# Nanobody variants against a GajA/Old nuclease AAA domain protein

The target is an endonuclease GajA/Old nuclease/RecF-like AAA domain-containing protein from Cyanophyceae.

Target sequence, possibly a single domain: MEKIEIKEFAGIKDITIEVKQINILIGPQASGKSIIAKLLYYFKNFIFEIMDAAEELKSVRDLNKEYQQKFKDYFPPSSWGNRNFSIRYYLNLDSIEISRKKPRLKLKHLT

Starting nanobody, numbered sequentially like the target: QVQLVESGGGLVQPGRSLRLSCAASGYATTGFYTAWYRQAPGKQRELVASIRSSGRTNYADSVKGRFTISRDNGKNTVYLQMNSLKPEDTAVYYCNVPYGGYWGQGTQVTVSS

Here is the predicted structure of the unmutated complex.
Amino acid sequence: MEKIEIKEFAGIKDITIEVKQINILIGPQASGKSIIAKLLYYFKNFIFEIMDAAEELKSVRDLNKEYQQKFKDYFPPSSWGNRNFSIRYYLNLDSIEISRKKPRLKLKHLT
Amino acid sequence: QVQLVESGGGLVQPGRSLRLSCAASGYATTGFYTAWYRQAPGKQRELVASIRSSGRTNYADSVKGRFTISRDNGKNTVYLQMNSLKPEDTAVYYCNVPYGGYWGQGTQVTVSS
């Protein structure tokens, strides 16, 4: 099971999308699909690196801080919109949430 | 559209060096996990080197000590420096990013006398 929930981010009010392998292979476009594709790319890379770090017995805390900064780099704050937001990505039993309750950005991995 | 463009391949003698470049555009970025693969005729594509978002690198045993992967975040580009090239390194080299990346055309590296 793979899905993404987006609330109040980058012009998206509230959407839930089931992610299928075919949708990813079609590729992104400069549109709403581009934002969703960028979010999926961000979360999938985070999960990949979390799993890699756990196998090497390395700290996930530094990875979390790094990915909070990468979110700001990949999605400039000027593009977020004016509201607090939440984005949650689900992959099987794992989920990752990035949220802003002004002025804070918070990234959580839940199993 | 997302593109990864490989360049820098060529024909070289054994023992010489080449530097490959992987430039990403669109939503793809080389700031996350990026990897180089190679495929020789009739063989499966194999991982050669990878670089993580942290900058940590990993290499296939066959290239350790000879190849170096590196990143230039300002240019959204990842490099593969290939030293002490051997005929066994002859292949088409591809760069790729996990999840949502696309395979480019690759760049041919030929090592022969």

All structures and outcomes here are computed, and statements about binding reflect predicted interface quality, untested by experiment.

## The binder loops facing target Tyr41 and Phe48

The first variant, Y33R, is expected to hurt badly relative to the starting design. Binder Tyr33, in CDR1, lies against target Phe48, whereas with arginine the binder cannot be placed reliably. A flexible, charged side chain may suit this nonpolar spot poorly, or Tyr33 may help shape its own loop.

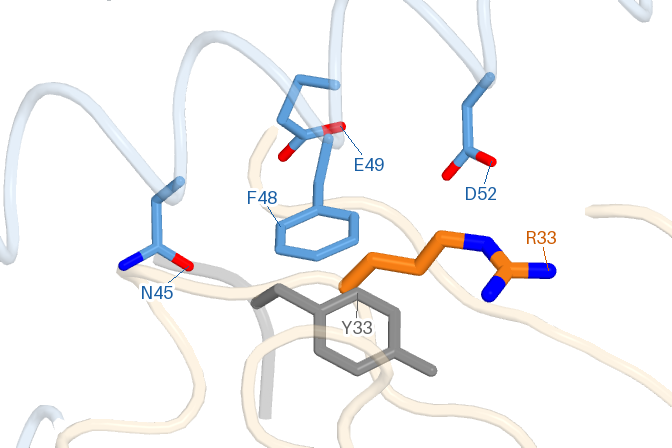
Y33R near target Asn45, Phe48, Glu49 and Asp52, with the old side chain in gray, the new one in orange and target residues in blue. Dashes in these pictures mark polar contacts in a single prediction; the description keeps to bonds found in a majority of the models.

G31P + S53K + Y99F + G100D also falls far behind the start in the prediction, with no dependable binding mode. In the starting binder, the Gly31 backbone hydrogen-bonds to target Lys70, Ser53 in CDR2 bonds to target Glu49 and Glu66, and Tyr99 in CDR3 rests on target Lys44. Gly100 makes no lasting contact. Proline could distort CDR1 and lysine could crowd the serine's site, but the swaps are not tested separately.

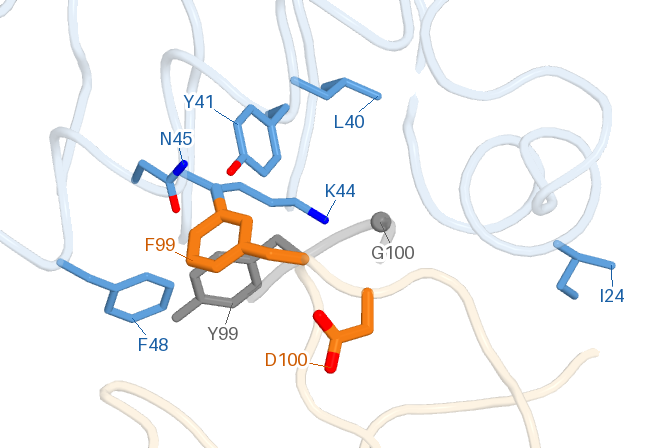
Y99F and G100D near target Tyr41, Lys44, Asn45 and Phe48.

For A28V + T34M + P98L + Y99H, the predicted effect is positive, and this becomes the best design so far. Binder Pro98 only grazes target Tyr41 and Asn45, while Leu98 settles against target Asn45 and Phe48. His99 meets target Tyr41 in place of Lys44, Val28 brushes Tyr41, and Met34 stays off the target. Fuller CDR3 packing plausibly outweighs binder Ser53 losing its backbone bond to target Glu49 and its contact with Tyr67, though no single swap can be credited.

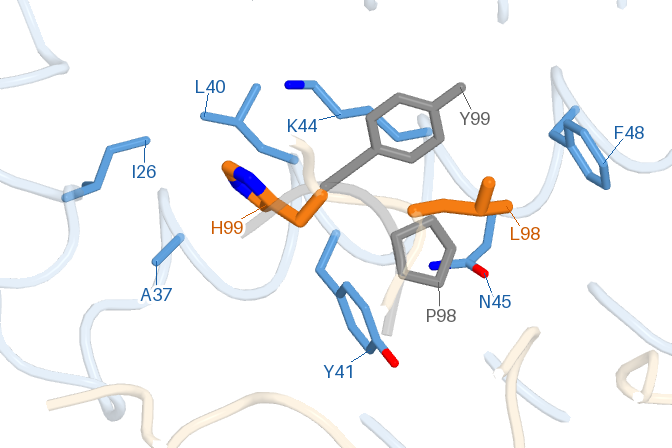
Y99H and P98L near target Tyr41, Lys44, Asn45 and Phe48.

On this new background, T29L + F32W + Y33F + L98F has a strongly negative predicted effect. Binder Phe32 normally nestles among target Tyr41, Tyr42, Asn45, Tyr67, Lys70 and Tyr74. The backbones of binder Thr29 and Tyr33 bond to target Tyr41 and Asn45, respectively, with Leu98 alongside. The variant has no trustworthy placement, perhaps because added bulk at positions 29, 32 and 98 overfills a close fit.

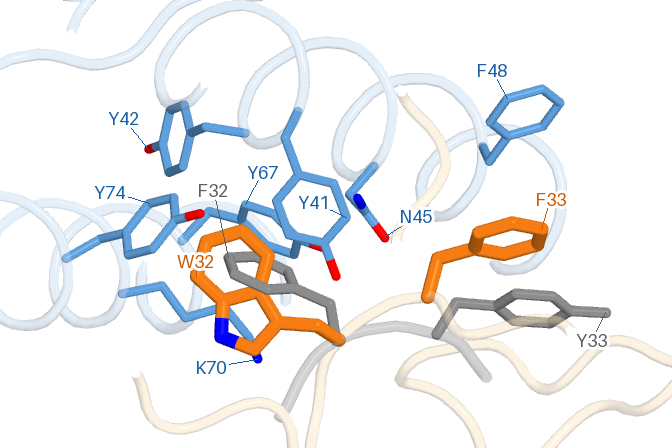
F32W and Y33F near target Tyr41, Tyr42, Asn45, Phe48 and Tyr74.

L98R alone is expected to hurt severely. Binder Leu98 covers target Asn45 and Phe48, and with arginine the complex becomes uncertain. The likely problem is a positive charge on a largely nonpolar patch close to target Lys44.

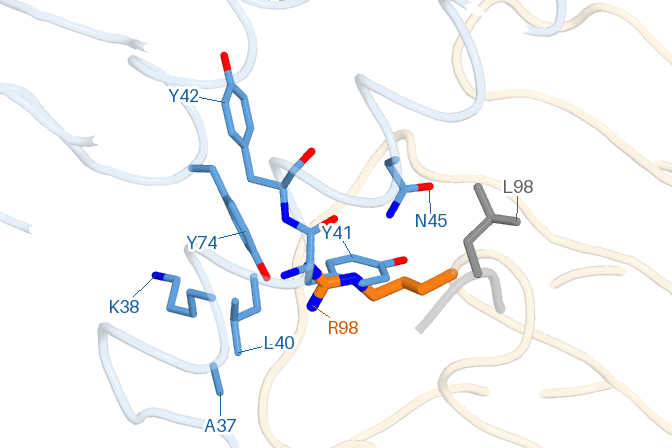
L98R, laid onto the earlier design's pose, near target Leu40, Tyr41 and Asn45.

F32L + S54V + L98Q comes out far behind in the prediction, again without a settled position on the target. The binder gives up the Phe32 ring in the target's tyrosine-lined pocket and trades nonpolar Leu98 for a polar amide. Either seems a likelier cause than changing binder Ser54, which only skims target Glu66.

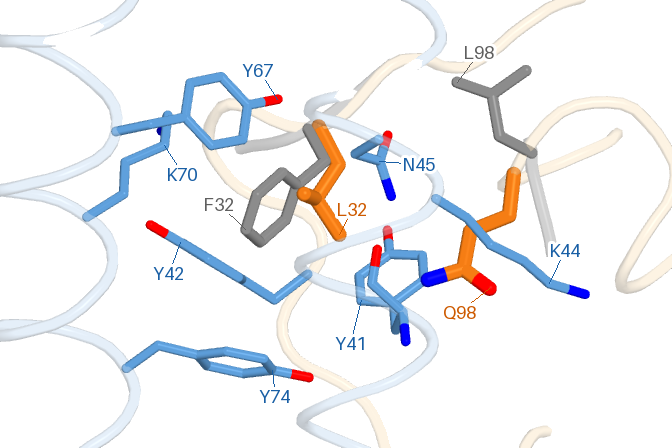
F32L and L98Q, laid onto the earlier design's pose, near target Tyr41, Lys44, Asn45 and Tyr67.

The predicted effect of G26T + F32Y + Y33R is heavily negative, and no reliable complex emerges. Binder Gly26 has only a glancing contact with target Gly32, and tyrosine at binder position 32 adds a hydroxyl that the pocket must accommodate. Since Y33R was already damaging alone, little can be inferred about the other swaps.

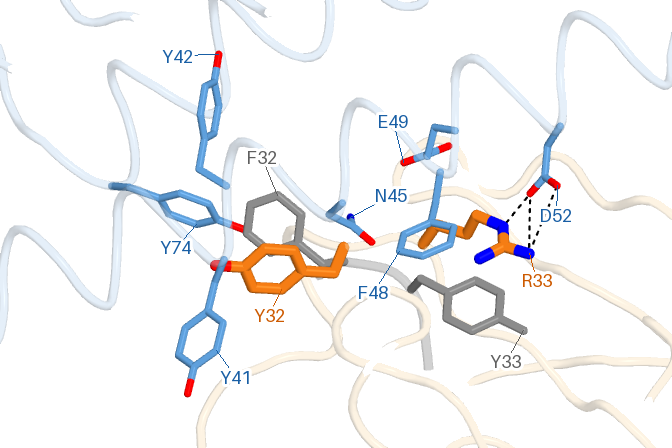
F32Y and Y33R near target Tyr41, Tyr42, Asn45 and Phe48.

G26W + F32L + Y33G is likewise expected to hurt greatly, leaving the binder's placement unresolved. It strips away the neighboring binder rings that meet the target's tyrosine pocket and Phe48, and puts a large ring where glycine sat near target Gly32. Lost packing and an altered CDR1 shape could both contribute.

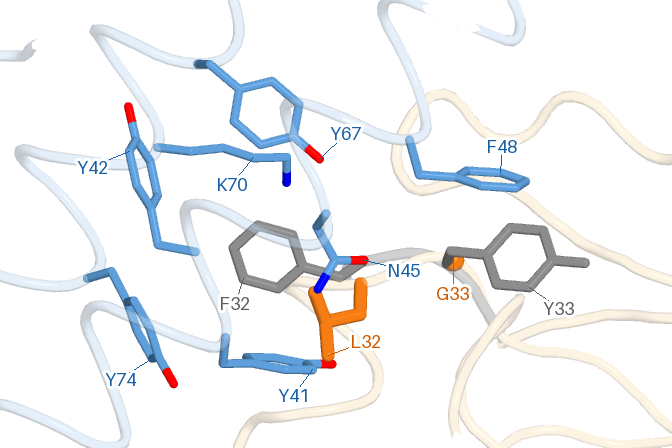
F32L and Y33G, laid onto the earlier design's pose, near target Tyr41, Phe48, Tyr67 and Tyr74.

## CDR1 position 27, the tyrosine pocket and the acidic edge

Y27G + R52Q + S53R + S54R trails the best design so far by a wide margin in the prediction. Binder Tyr27 lies across target Ala37, Lys38 and Tyr41, and glycine removes that side chain. The variant also gives up the salt bridge from binder Arg52 to target Asp52 and the Ser53 hydroxyl that bonds to target Glu49 and Glu66. No credible binding mode remains, so placing arginines near the target's acidic residues does not appear to make up for these losses.

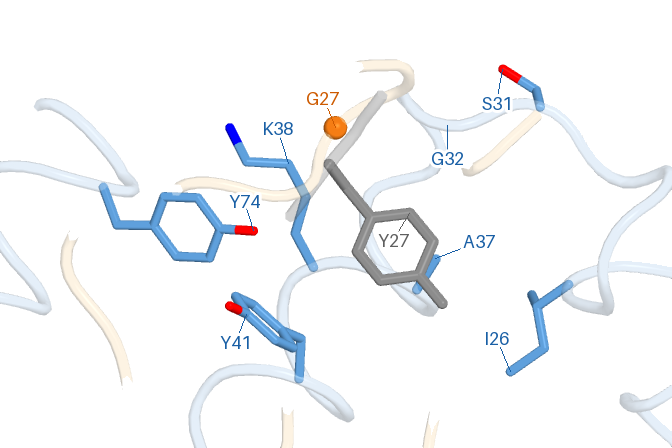
Y27G, laid onto the earlier design's pose, near target Ala37, Lys38, Tyr41 and Tyr74.

Y27W is expected to help, and it is carried forward. Binder Trp27 keeps the tyrosine's contacts with target Ala37, Lys38 and Tyr41 and its backbone bond to Tyr74. It also reaches target Leu25, touching that loop residue and hydrogen-bonding to its backbone, so the larger indole seems to fill the site better. Elsewhere, binder Leu98 gains target Tyr41 and Lys44, Arg52 leans on target Glu56, and Arg56 is no longer close to the like charge of target Lys58. Binder Tyr33 loses its hold on target Asn45 and Phe48, which suggests that the cost of Y33R involved more than a lost contact.

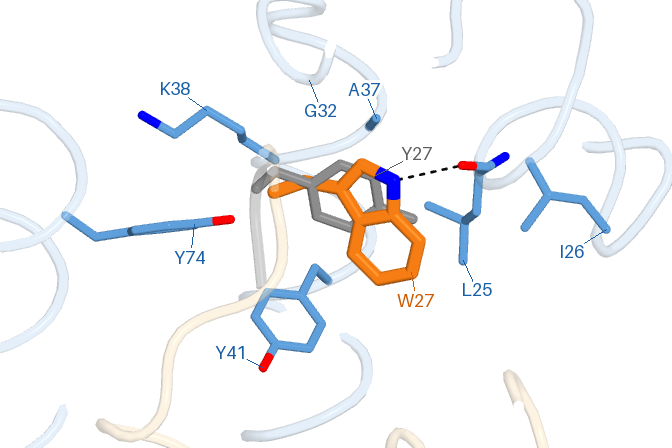
Y27W near target Leu25, Ala37, Lys38, Tyr41 and Tyr74.

Against the Trp27 design, G26T + F32V + R52L + G101A has a large negative predicted effect, with no clear docking position. Valine is probably too short to fill the pocket of binder Phe32, and leucine cannot reproduce the salt bridges from binder Arg52 to target Asp52 and Glu56. Binder Gly26 and Gly101 make little or no contact, though replacing them could affect loop shape.

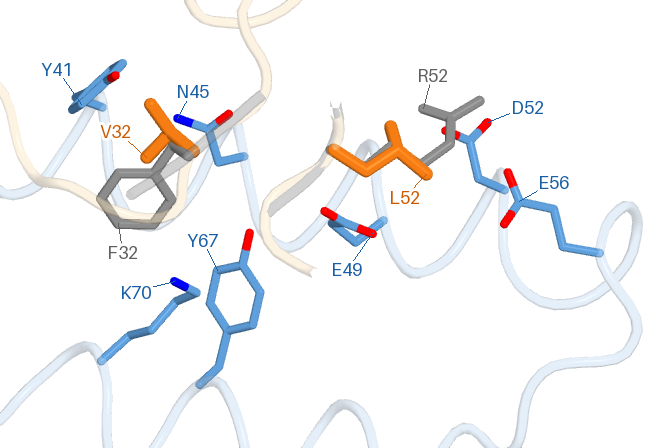
F32V and R52L, laid onto the earlier design's pose, near target Tyr41, Asp52, Glu56 and Tyr67.

F32W by itself comes out far behind in the prediction. Binder Trp32 retains most of the phenylalanine's neighbors but loses target Tyr67, and the binder shifts. The backbone bond from binder Gly31 to target Lys70 and the salt bridge from Arg52 to target Glu56 both disappear, while binder Val28, Tyr33 and Leu98 pick up packing. The pocket apparently admits the larger ring only by displacing the surrounding interface.

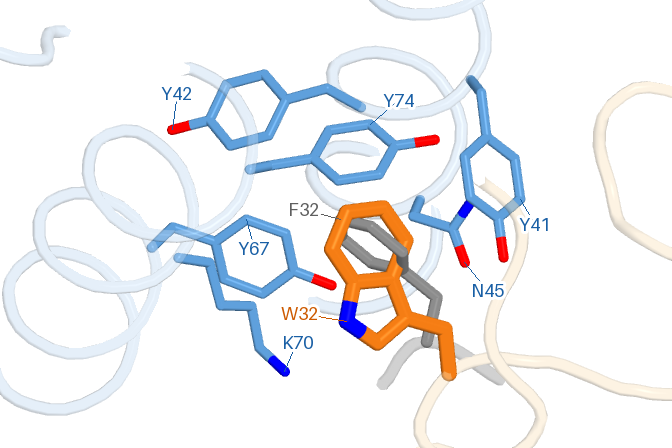
F32W near target Tyr41, Tyr42, Asn45, Tyr67, Lys70 and Tyr74.

G31S is expected to make no real difference and is not kept. Binder Ser31 makes the same backbone hydrogen bond to target Lys70 as glycine does, and its hydroxyl adds no contact here.

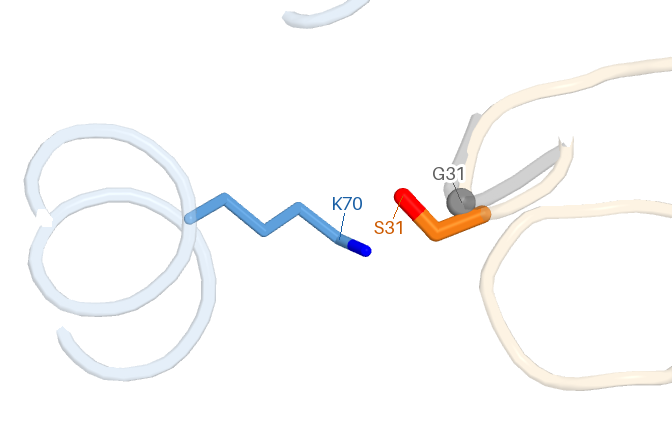
G31S beside target Lys70.

## CDR1 and CDR3 around target Tyr41 and Tyr74

W27Y + T29D + H99Y is expected to hurt sharply, and the binder finds no dependable position. The swaps remove the binder indole that reaches target Leu25 and replace His99, which now rests on target Phe48. They also put a charge at binder position 29, where threonine lies against target Tyr74 and bonds to Tyr41 through its backbone. A carboxylate may be poorly accommodated between those rings.

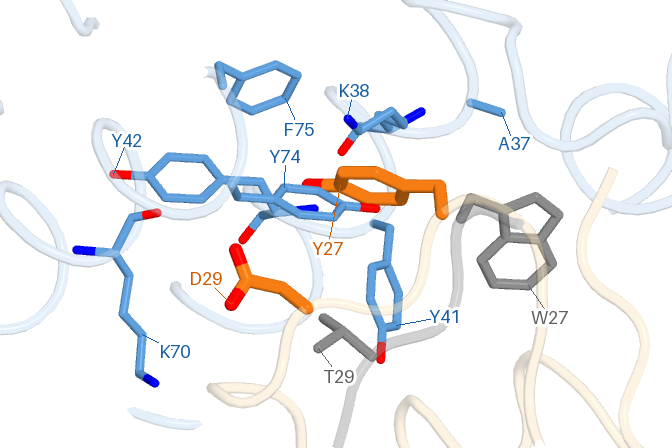
W27Y and T29D, laid onto the earlier design's pose, near target Lys38, Tyr41 and Tyr74.

With W27Y + L98P + H99Y, all returns to starting residues, the predicted effect is negative. Binder Tyr27 no longer reaches target Leu25, Pro98 keeps target Phe48 but loses Tyr41 and Lys44, and Tyr99 moves to Lys44. The binder shifts, and new contacts from its Val28, Tyr33 and Ser54 seem not to compensate. The milder setback hints that Asp29 contributed to the previous result, although the two variants also differ at position 98.

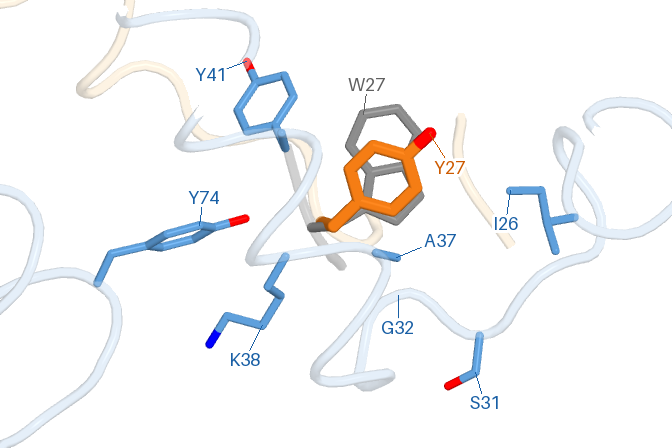
W27Y near target Ala37, Lys38, Tyr41 and Tyr74.

T29S + G31S + V97T comes out ahead in the prediction and becomes the best design so far. Binder Ser29 preserves the threonine's contacts with target Tyr41 and Tyr74. Thr97 stays against target Tyr41, as valine did, and adds a hydrogen bond to it. Ser31 now bonds to target Lys70 through its side chain as well as its backbone, while binder Ser53 gains contact with Lys70 and a backbone bond to target Glu49. Small hydroxyl side chains seem to add polar contacts without crowding. Because G31S alone was neutral, the gain probably depends on the other swaps or on the combination.

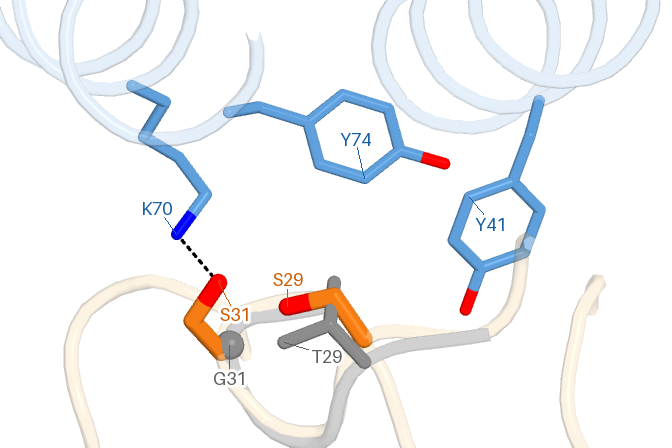
T29S and G31S near target Tyr41, Lys70 and Tyr74.

## CDR2 and the loops beside it

Y33F + S54Y + L98G is expected to hurt relative to that design. Binder Tyr54 reaches further than serine, lying against target Asp62 and Glu66 and bonding to the Asp62 backbone, and the Phe33 backbone bonds to target Asn45. Gly98, however, loses the leucine's contacts with target Tyr41 and Lys44. The binder shifts, its Thr97 loses the bond to target Tyr41, and its Ser53 trades target Lys70 for another bond to Glu49. Gains at the edge apparently do not repay losses at the center.

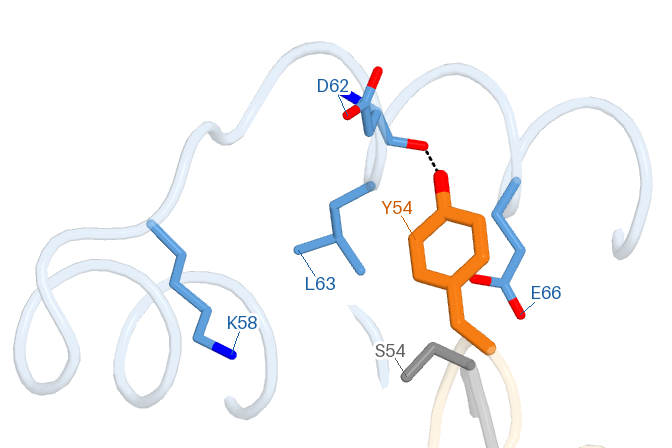
S54Y near target Lys58, Asp62, Leu63 and Glu66.

For F32Y + R52L + S53P, the predicted effect is strongly negative, and the arrangement of the complex is uncertain. The variant adds a hydroxyl to the snugly held binder Phe32 and removes the Arg52 charge that pairs with target Glu56. Proline also lacks the backbone NH and hydroxyl available to binder Ser53 for bonding with target Glu49, Glu66 and Lys70. Any of these changes could be responsible.

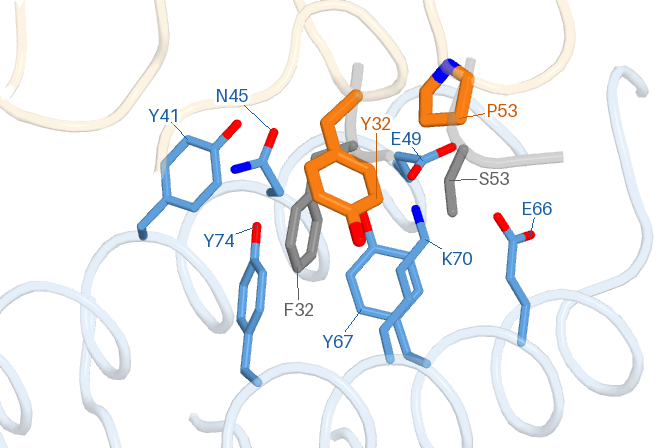
F32Y and S53P near target Tyr41, Glu49, Glu66, Tyr67 and Lys70.

W27Y + V28G + S29T + H99Y ends up far behind in the prediction. In a shifted complex, binder Tyr27 meets target Lys38 and Tyr74 but loses Ala37, Tyr41 and the backbone bond to Tyr74. Binder Gly28, Thr29 and Thr97 lose a light touch, a backbone bond and a side-chain bond to target Tyr41, respectively, and Tyr99 leaves target Phe48 for Lys44. Binder Arg52 also loses its salt bridge, although Arg56 gains one to target Asp52 and Tyr33 regains target Asn45 and Phe48. The loosened grip on target Tyr41 is a plausible cause.

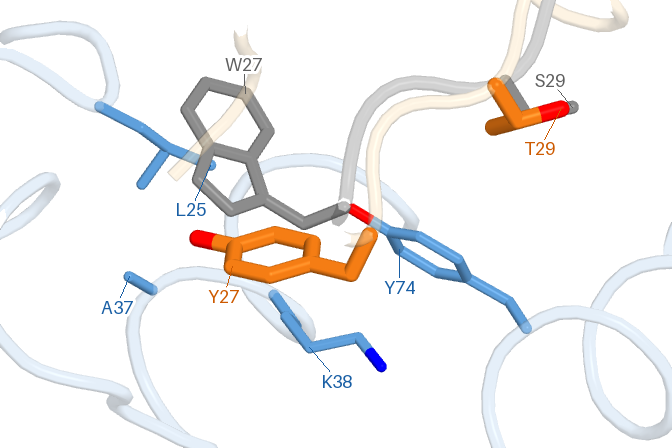
W27Y and S29T, with the old binder laid onto the new pose, near target Leu25, Ala37, Lys38 and Tyr74.

## The interface as a whole

The best design overall carries Y27W + A28V + T29S + G31S + T34M + V97T + P98L + Y99H. It comes out far ahead of the start in the prediction, with a confidently modelled interface.

Final nanobody: QVQLVESGGGLVQPGRSLRLSCAASGWVSTSFYMAWYRQAPGKQRELVASIRSSGRTNYADSVKGRFTISRDNGKNTVYLQMNSLKPEDTAVYYCNTLHGGYWGQGTQVTVSS

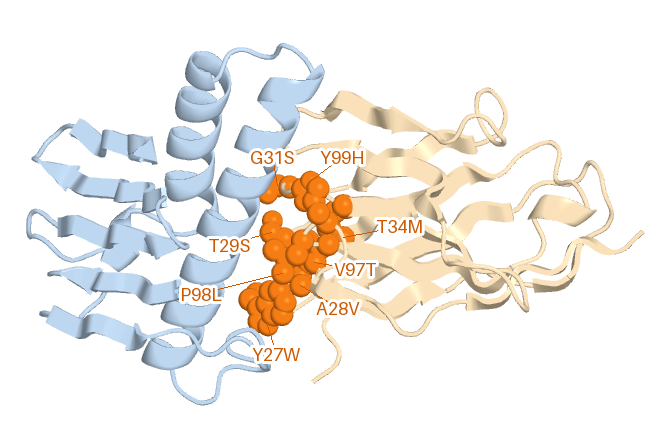
The whole final complex, with the target in pale blue, the binder in pale orange and the side chains that differ from the start as orange spheres.

The predictions favor a binder that surrounds target Tyr41 and fills the neighboring tyrosine-lined pocket with Phe32. Tryptophan suits binder position 27, across target Ala37, Lys38 and Tyr41, although its bond to Leu25 does not persist in the final model. Small hydroxyl side chains fit positions 29, 31 and 97, the last two bonding to target Lys70 and Tyr41. In CDR3, the favored pair is Leu98 against target Tyr41 and Lys44, with His99 against Phe48. In CDR2, the best designs keep Ser53 among target Glu49, Glu66 and Lys70, and Arg52 and Arg56, which finally both pair with target Glu56.

The clearest swaps to avoid, each predicted to be very costly alone, are tryptophan at binder position 32 and arginine at 33 or 98. Other replacements of Phe32, and every replacement of Arg52 or Ser53, appear only in combinations that fall far behind, so the predictions argue against them less directly.